The binder, a nanobody, covers a mostly helical surface of its target, where glutamates and lysines lie alongside isoleucines and a few loop residues complete the site. The target is a methylated-DNA-[protein]-cysteine S-methyltransferase DNA binding domain-containing protein.

Target sequence: MARKSWQEKLADDKDLPRVEKITDKMSKRWGEGTFVIPAPREVDEIMREVPEGKLITINQIRQILAKKHNATIACPITTGIFAWIAAHAAEEARAEGKKDITPWWRTLKTGGILNEKYPGGIERQKELLEKEGHKIIQKGKKYVVADFEKHLIQL

Starting nanobody: EVQLVESGGGLVQPGGSLRLSCAASGYTFTSLTFGWYRQAPGKGREFVAAIDFNGKTEYADSVKGRFTISRDNSKNTVYLQMNSLRAEDTAVYYCAARGMILKEFRYWGQGTQVTVSS

In silico complex, binder last:
């Protein structure tokens, strides 16, 4: 059997979403309460809603998912992984000729930072963001959307 | 793309009941917030009821106690149970949906007619 495609990985929810209690070990970093491990498609669905000219951060995606599931937080590890899967699934679909793809370039790391692991690396995300009127600045090793807060989705 | 299809409208006498259904497809059903809106002839579209993805409901004052919105996640369907119907409830009823981040209802059904007349 061939490896799962990105679109297959995105569609494979298994037993997700799942809400779990934050353990005593985890609480020093994550606080107390519960956390949700989202389904990959839920992350993709949020990313799809971001209109042209607007931006969203992974932290905002976590906030939305925590609220949706009545959890204290969304899992800090898996939410970013699923955004990464959704970004690659969108480019896979585009290469197959689909026109209505997830606008993955509008999703940033917390702090408005571009993600080098997204399709085509920093240069591709920068190009797509610039086409939508954003300016990208370099801060050390990081690339950041200038004034990104002004362009965030209002929660 | 989200598609919403209403059914269950019809003609009913005052004091009667109807149950409207809204079948949803093209999006993860559990990620949607649904609403029912209505539009009487010559009037603007009016909010009736909403149910979010956690099952929390909201109702217009004019329908509280008479209408109940519900959702069945296993059937991808939203319902509006309408009891104690009045002439002023006569309208085209629209199912609406929104996703997780934008507040505006963006997806709309074609509507189903409800007529309350003796």
């Amino acid at each position: 059997m061939a490896r799962k495609s990105w679109q297959e990985k995105l569609a494979d929810d298994k037993d997700l979403p799942r809400v779990e209690k934050i353990t005593d070990k985890m609480s020093k970093r994550w606080g107390e309460g519960t956390f949700v491990i989202p389904a990959p498609r839920e992350v993709d669905e949020i990313m799809r809603e971001v209109p042209e000219g607007k931006l969203i951060t992974i932290n905002q995606i976590r906030q939305i998912l925590a609220k949706k599931h009545n959890a204290t937080i969304a899992c800090p590890i898996t939410t970013g992984i699923f955004a990464w899967i959704a970004a690659h699934a969108a480019e896979e679909a585009r290469a197959e000729g689909k026109k209505d793809i997830t606008p993955w370039w509008r999703t940033l790391k917390t702090g408005g930072i571009l993600n080098e692991k997204y399709p085509g690396g920093i240069e591709r995300q920068k190009e797509l963001l610039e086409k939508e009127g954003h300016k990208i600045i370099q801060k050390g090793k990081k690339y950041v959307v200038a004034d990104f807060e002004k362009h965030l989705i209002q929660l | 793309e989200v598609q919403l299809v209403e059914s269950g409208g019809g003609l009913v006498q005052p004091g009667g009941s109807l149950r409207l259904s809204c079948a949803a497809s093209g999006y993860t059903f559990t990620s949607l917030t649904f609403g029912w809106y209505r539009q009487a002839p010559g009037k603007g579209r009016e909010f009736v009821a909403a149910i979010d993805f956690n099952g929390k409901t909201e109702y217009a004052d004019s329908v509280k106690g008479r209408f109940t919105i519900s959702r069945d996640n296993s059937k991808n369907t939203v319902y509006l149970q309408m009891n104690s119907l009045r002439a002023e409830d006569t309208a085209v009823y629209y199912c609406a949906a929104r996703g997780m981040i934008l507040k505006e209802f963006r997806y709309w059904g074609q509507g189903t007619q409800v007529t309350v007349s003796s």

Every structure and binding effect described here is computed, not measured. Residues are numbered sequentially along each chain, without an antibody numbering scheme, and belong to the binder unless assigned to the target. Each trial edits the parent sequence, meaning the best design so far, and is compared with it. At the start, all three binding loops (CDR1, CDR2 and CDR3) touch the target.

## Trial 1: Y27 and F53

Y27 in CDR1 rests against target E45 and hydrogen-bonds to its backbone and to target E49, while F53 in CDR2 lies on target K68. What do Y27→D and F53→R do together?

Result: The design ranks far worse, and no reliable pose emerges. Charge repulsion is plausible, with aspartate near glutamates and arginine near a lysine, but neither edit can be singled out.

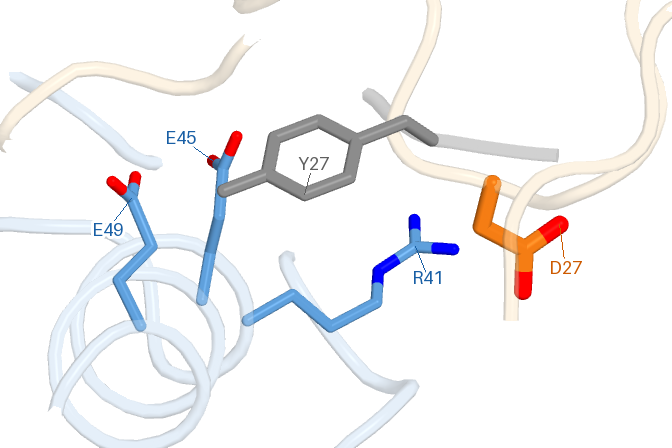
Y27→D near target R41, E45 and E49, with the old side chain gray, the new one orange and target residues blue. The close-ups each come from a single predicted structure, whose polar contacts are dashed; the text goes by what most predictions agree on, which may be fewer bonds.

## Trial 2: I101

I101 in CDR3 touches target E49, I64 and I153, and its backbone hydrogen-bonds to that glutamate. How does I101→Y fare?

Result: It comes out behind in the prediction. The tyrosine reaches target E45, I46 and K68, but the pose shifts and T28 loses its hydrogen bonds to target E45. The ring probably needs more room than the original pose allows.

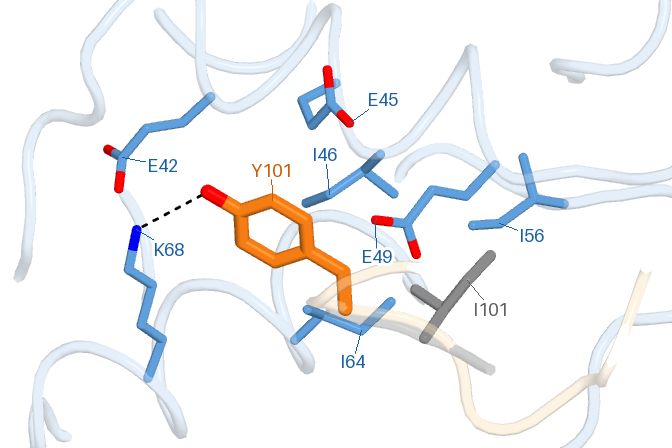
I101→Y among target E45, I46, E49, I64 and K68.

## Trial 3: I101

What about I101→V, which shortens the isoleucine lying against target E49, I64 and I153?

Result: This edit ranks better and enters the parent sequence. Valine touches target I46 in place of I64, keeping the other contacts and the backbone hydrogen bond. A compact nonpolar side chain seems to fit these isoleucines more comfortably.

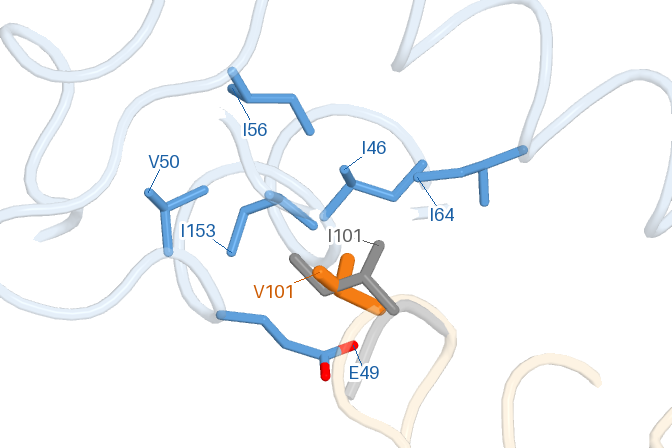
I101→V beside target I46, E49, I64 and I153.

## Trial 4: S31

S31 in CDR1 hydrogen-bonds to both E45 and K68 of the target. What follows from S31→D?

Result: The edit is predicted to weaken binding. Aspartate forms a salt bridge with target K68 but sits close to the negative target E45, and L102 loses its backbone hydrogen bond to target E49. A neutral hydroxyl can serve both oppositely charged neighbours, whereas a carboxylate probably repels one.

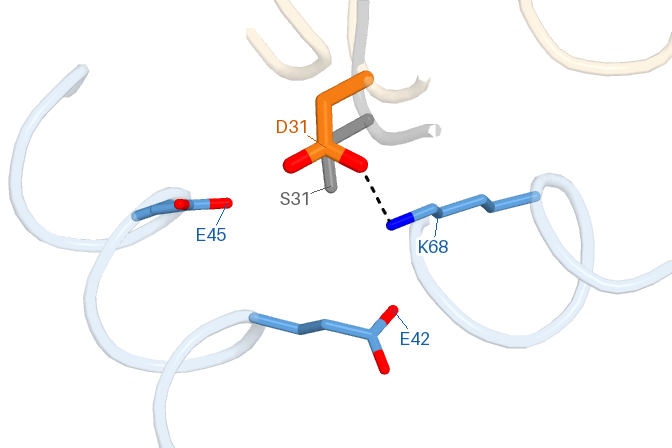
S31→D with target E42, E45 and K68.

## Trial 5: F53

The ring of F53 leans on target K68. Does enlarging it with F53→W matter?

Result: The ranking is about the same, and phenylalanine stays. Tryptophan keeps the contact and adds a hydrogen bond to the lysine's backbone. That gain may be offset elsewhere, as S31 loses its bond to target E45 and M100 its contact with target I64.

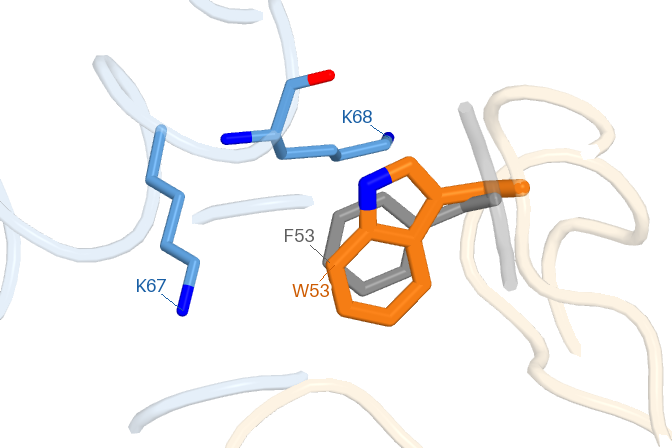
F53→W next to target K67 and K68.

## Trial 6: T30 and F53

T30 in CDR1 only grazes target K68, on which F53 rests. How do T30→V and F53→E compare with the parent sequence?

Result: The pair ranks lower. Valine finds no lasting contact, while glutamate lies against the lysine without forming a salt bridge. S31 loses its bond to target E45, and binder E1 comes near the like charge of target D100. Losing the hydroxyl, the ring or both could be responsible.

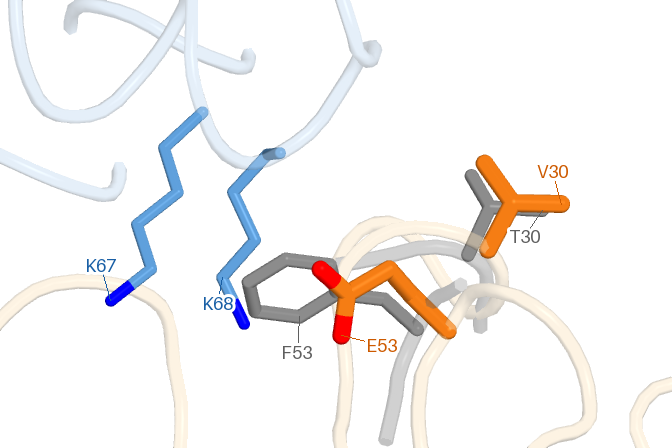
T30→V and F53→E near target K67 and K68.

## Trial 7: G99

G99 in CDR3 makes only glancing contact with target E49. What happens when G99→L gives it a side chain?

Result: The design falls far behind in the prediction and has no dependable pose. Contacts cannot explain this, but the loop may need glycine's small size or backbone freedom.

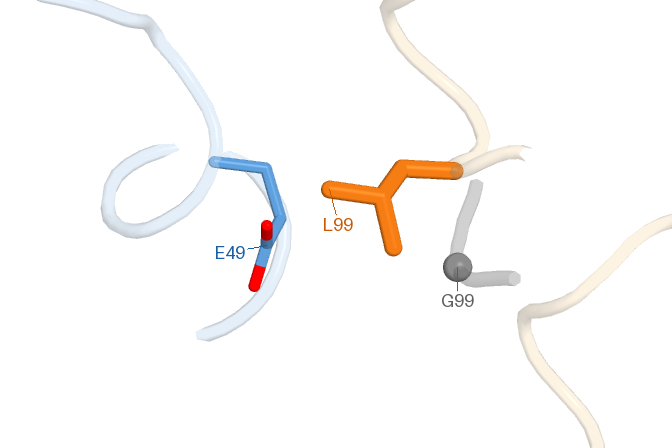
G99→L beside target E49.

## Trial 8: M100

M100 in CDR3 touches target E42, I46, I64 and K68, with a backbone hydrogen bond to target E49. What is the effect of M100→L?

Result: It is predicted to strengthen binding and joins V101 in the parent sequence. Leucine still touches target I46, I64 and K68. Target E49 gains packing from Y27 and a hydrogen bond from Y107, but loses its bonds to the binder backbone at 100 and 102, and S31 lets go of target E45. The branched, less flexible leucine may fit the nonpolar patch better.

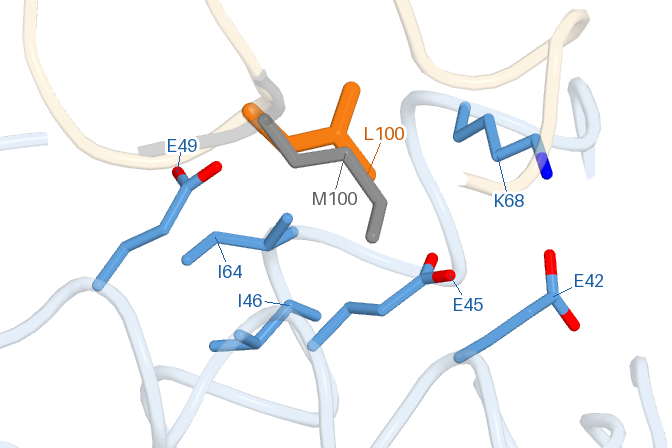
M100→L among target E42, I46, E49, I64 and K68.

## Trial 9: E58

E58 in CDR2 has no persistent contact with the target. What does removing its charge with E58→N do?

Result: The two designs rank about level, so glutamate is retained. Asparagine finds no steady partner either, which suggests that this position lies outside the interface.

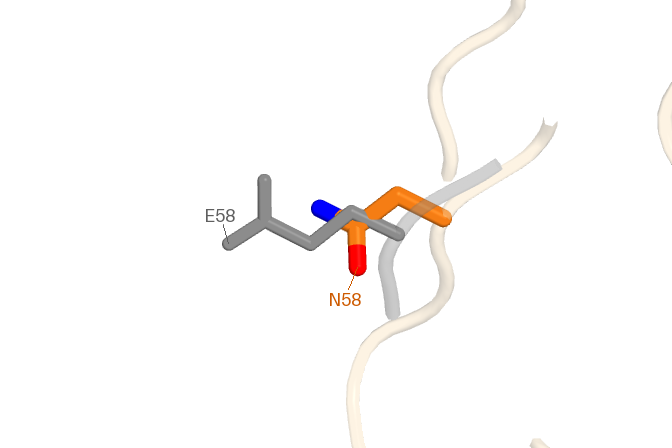
E58→N, with no target residue close enough to draw.

## Trial 10: L100

L100 sits against target I46, I64 and K68. How does the negative charge of L100→E fare there?

Result: It ranks far lower. Glutamate touches the lysine and makes a backbone hydrogen bond to target E49, but leaves both isoleucines. Y27 also trades target E49 for target D44 and R48. Burying a charge on a nonpolar patch near target glutamates is probably too costly.

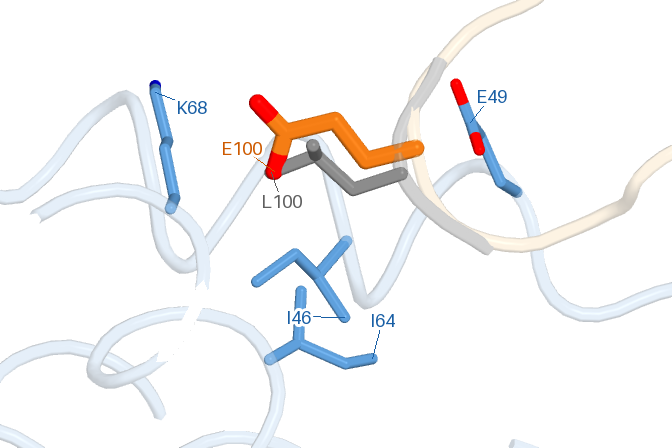
L100→E with target I46, E49, I64 and K68.

## Trial 11: Y27 and S31

Y27 lies across target E45 and E49 and hydrogen-bonds to the latter, while S31 bonds to target K68. What comes of Y27→N with S31→A?

Result: Together they are predicted to weaken binding greatly. Both new residues merely brush target E45, and the hydrogen bonds from T28 and Y107 disappear. CDR1 appears to lose its hold, though each edit's share is unknown.

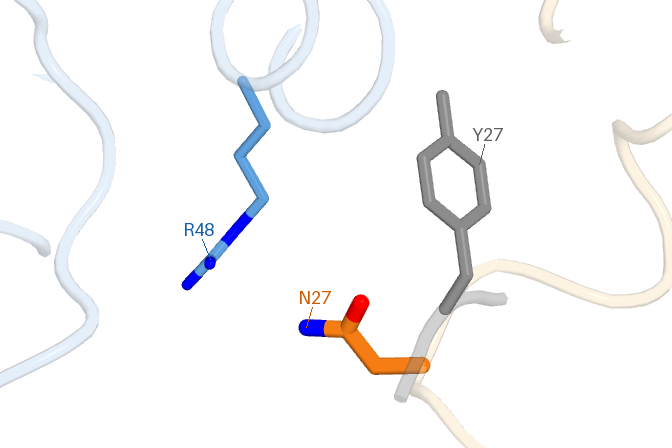
Y27→N near target R48, with the old binder laid onto the new pose.

## Trial 12: L100

Leucine at 100 spans target I46, I64 and K68. How does the shorter side chain of L100→V compare?

Result: Valine ranks worse. It keeps both isoleucines and gains a backbone hydrogen bond to target E49, but no longer reaches the lysine. Y27's packing and Y107's bond with target E49 are also lost. This position seems to need length as well as nonpolar character.

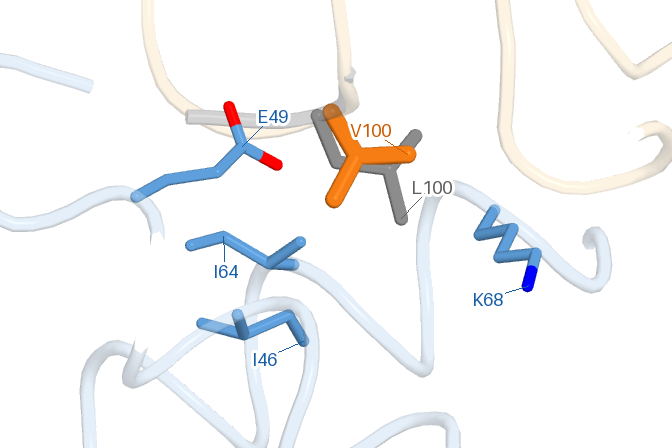
L100→V beside target I46, E49, I64 and K68.

## Trial 13: Y27 and G99

Y27 contacts target E45 and E49, and G99 just skims the latter. Where do Y27→K and G99→N leave the design?

Result: It comes out far behind in the prediction. Target E49 gains a salt bridge from lysine and a hydrogen bond from asparagine, yet T28 and Y107 lose their hydrogen bonds. The new polar contacts apparently cannot make up for losing the ring, the glycine or both.

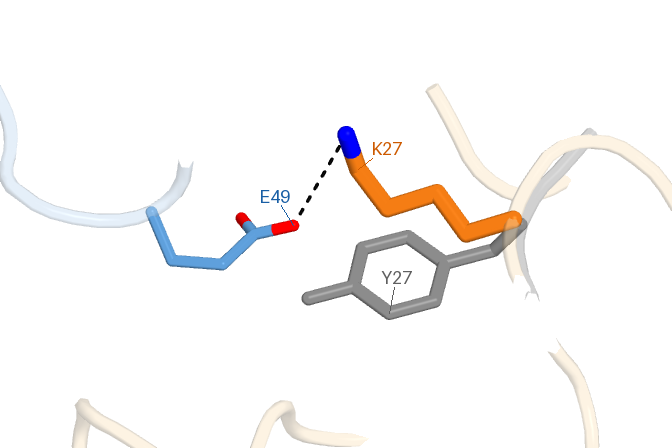
Y27→K near target E49, with the old binder superimposed on the new pose.

## Trial 14: F53 and N54

F53 rests on target K68, and N54 now only lightly touches target K68 and N70. What do F53→Y and N54→Q bring?

Result: The pair ranks higher, and both edits pass into the parent sequence. Tyrosine keeps a ring on the lysine, while glutamine hydrogen-bonds to target N70. The longer amide's reach may help, but neither edit is tested alone.

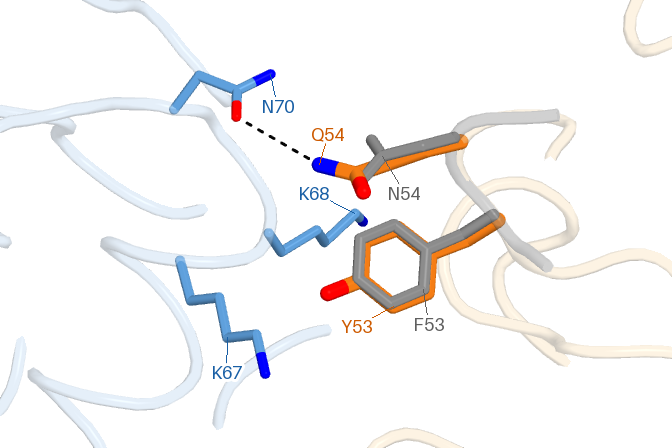
F53→Y and N54→Q with target K67, K68 and N70.

## Trial 15: V101

V101 nestles against target I46, E49 and I153. What does the polar edit V101→N do?

Result: The design ranks much worse, with no trustworthy pose to inspect. An amide would probably give up its bonds to water without finding replacements among the isoleucines.

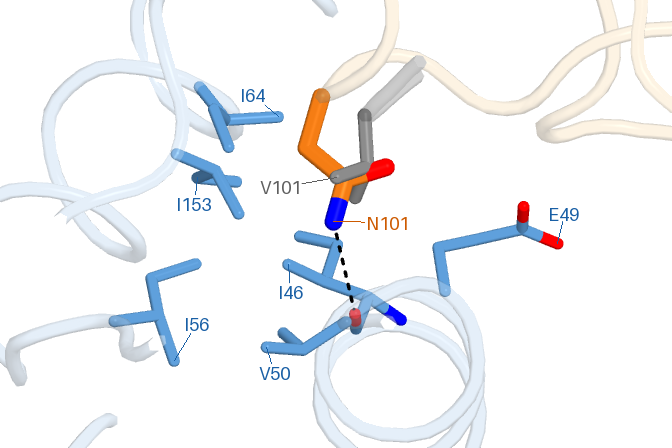
V101→N among target I46, E49, I64 and I153.

## Trial 16: Y53 and L100

Y53 and L100 both touch target K68, and L100 also meets target I46 and I64. How do Y53→L and L100→F fare together?

Result: They rank far lower, and the binder cannot be placed with confidence. A ring may crowd position 100 or be missed at 53, and this trial cannot separate the two.

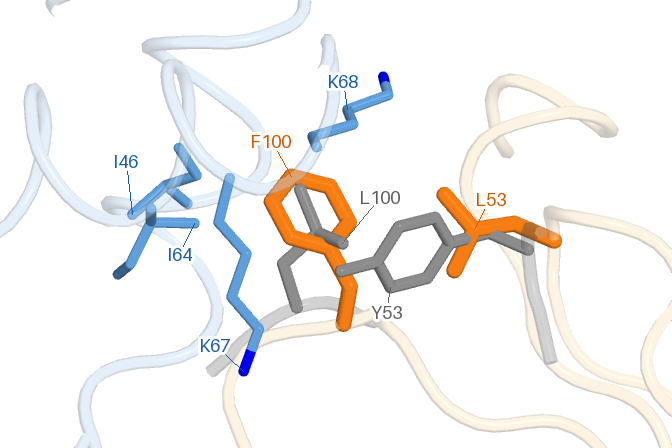
Y53→L and L100→F near target I46, I64, K67 and K68.

## The final design

The best design is that of trial 14, carrying F53→Y, N54→Q, M100→L and I101→V. It ranks far better than the start, and its interface is predicted with confidence.

Final sequence: EVQLVESGGGLVQPGGSLRLSCAASGYTFTSLTFGWYRQAPGKGREFVAAIDYQGKTEYADSVKGRFTISRDNSKNTVYLQMNSLRAEDTAVYYCAARGLVLKEFRYWGQGTQVTVSS

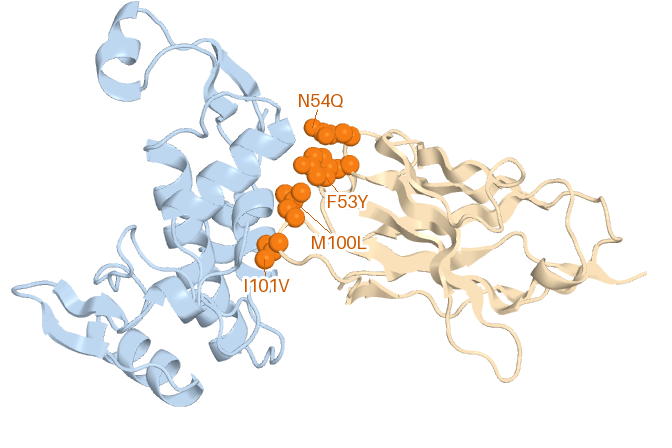
The final complex, with the target pale blue, the binder pale orange and side chains that differ from the start as orange spheres.

## What this target wants

The predictions favor nonpolar CDR3 side chains sized to the target's isoleucines: leucine at 100 against target I46, I64 and K68, and valine at 101 against target I46, E49 and I153. Beside them, glycine is preferred at 99, and L102 rests on target P51.

Around this patch, they favor neutral hydrogen-bonding groups and aromatic rings. Y27 and Y107 bond to target E49, T28 to target E45, T30 and S31 to target K68, and Q54 to target N70, while a ring at 53 lies along target K68.

They disfavor charge or a shorter side chain at 100, a large ring or polar amide at 101, bulk at 99 and negative charge at 31. Replacing Y27 or removing the ring at 53 also looks risky, although that evidence comes only from paired edits. Charged as this surface is, no design that adds a charged side chain comes out ahead in the prediction.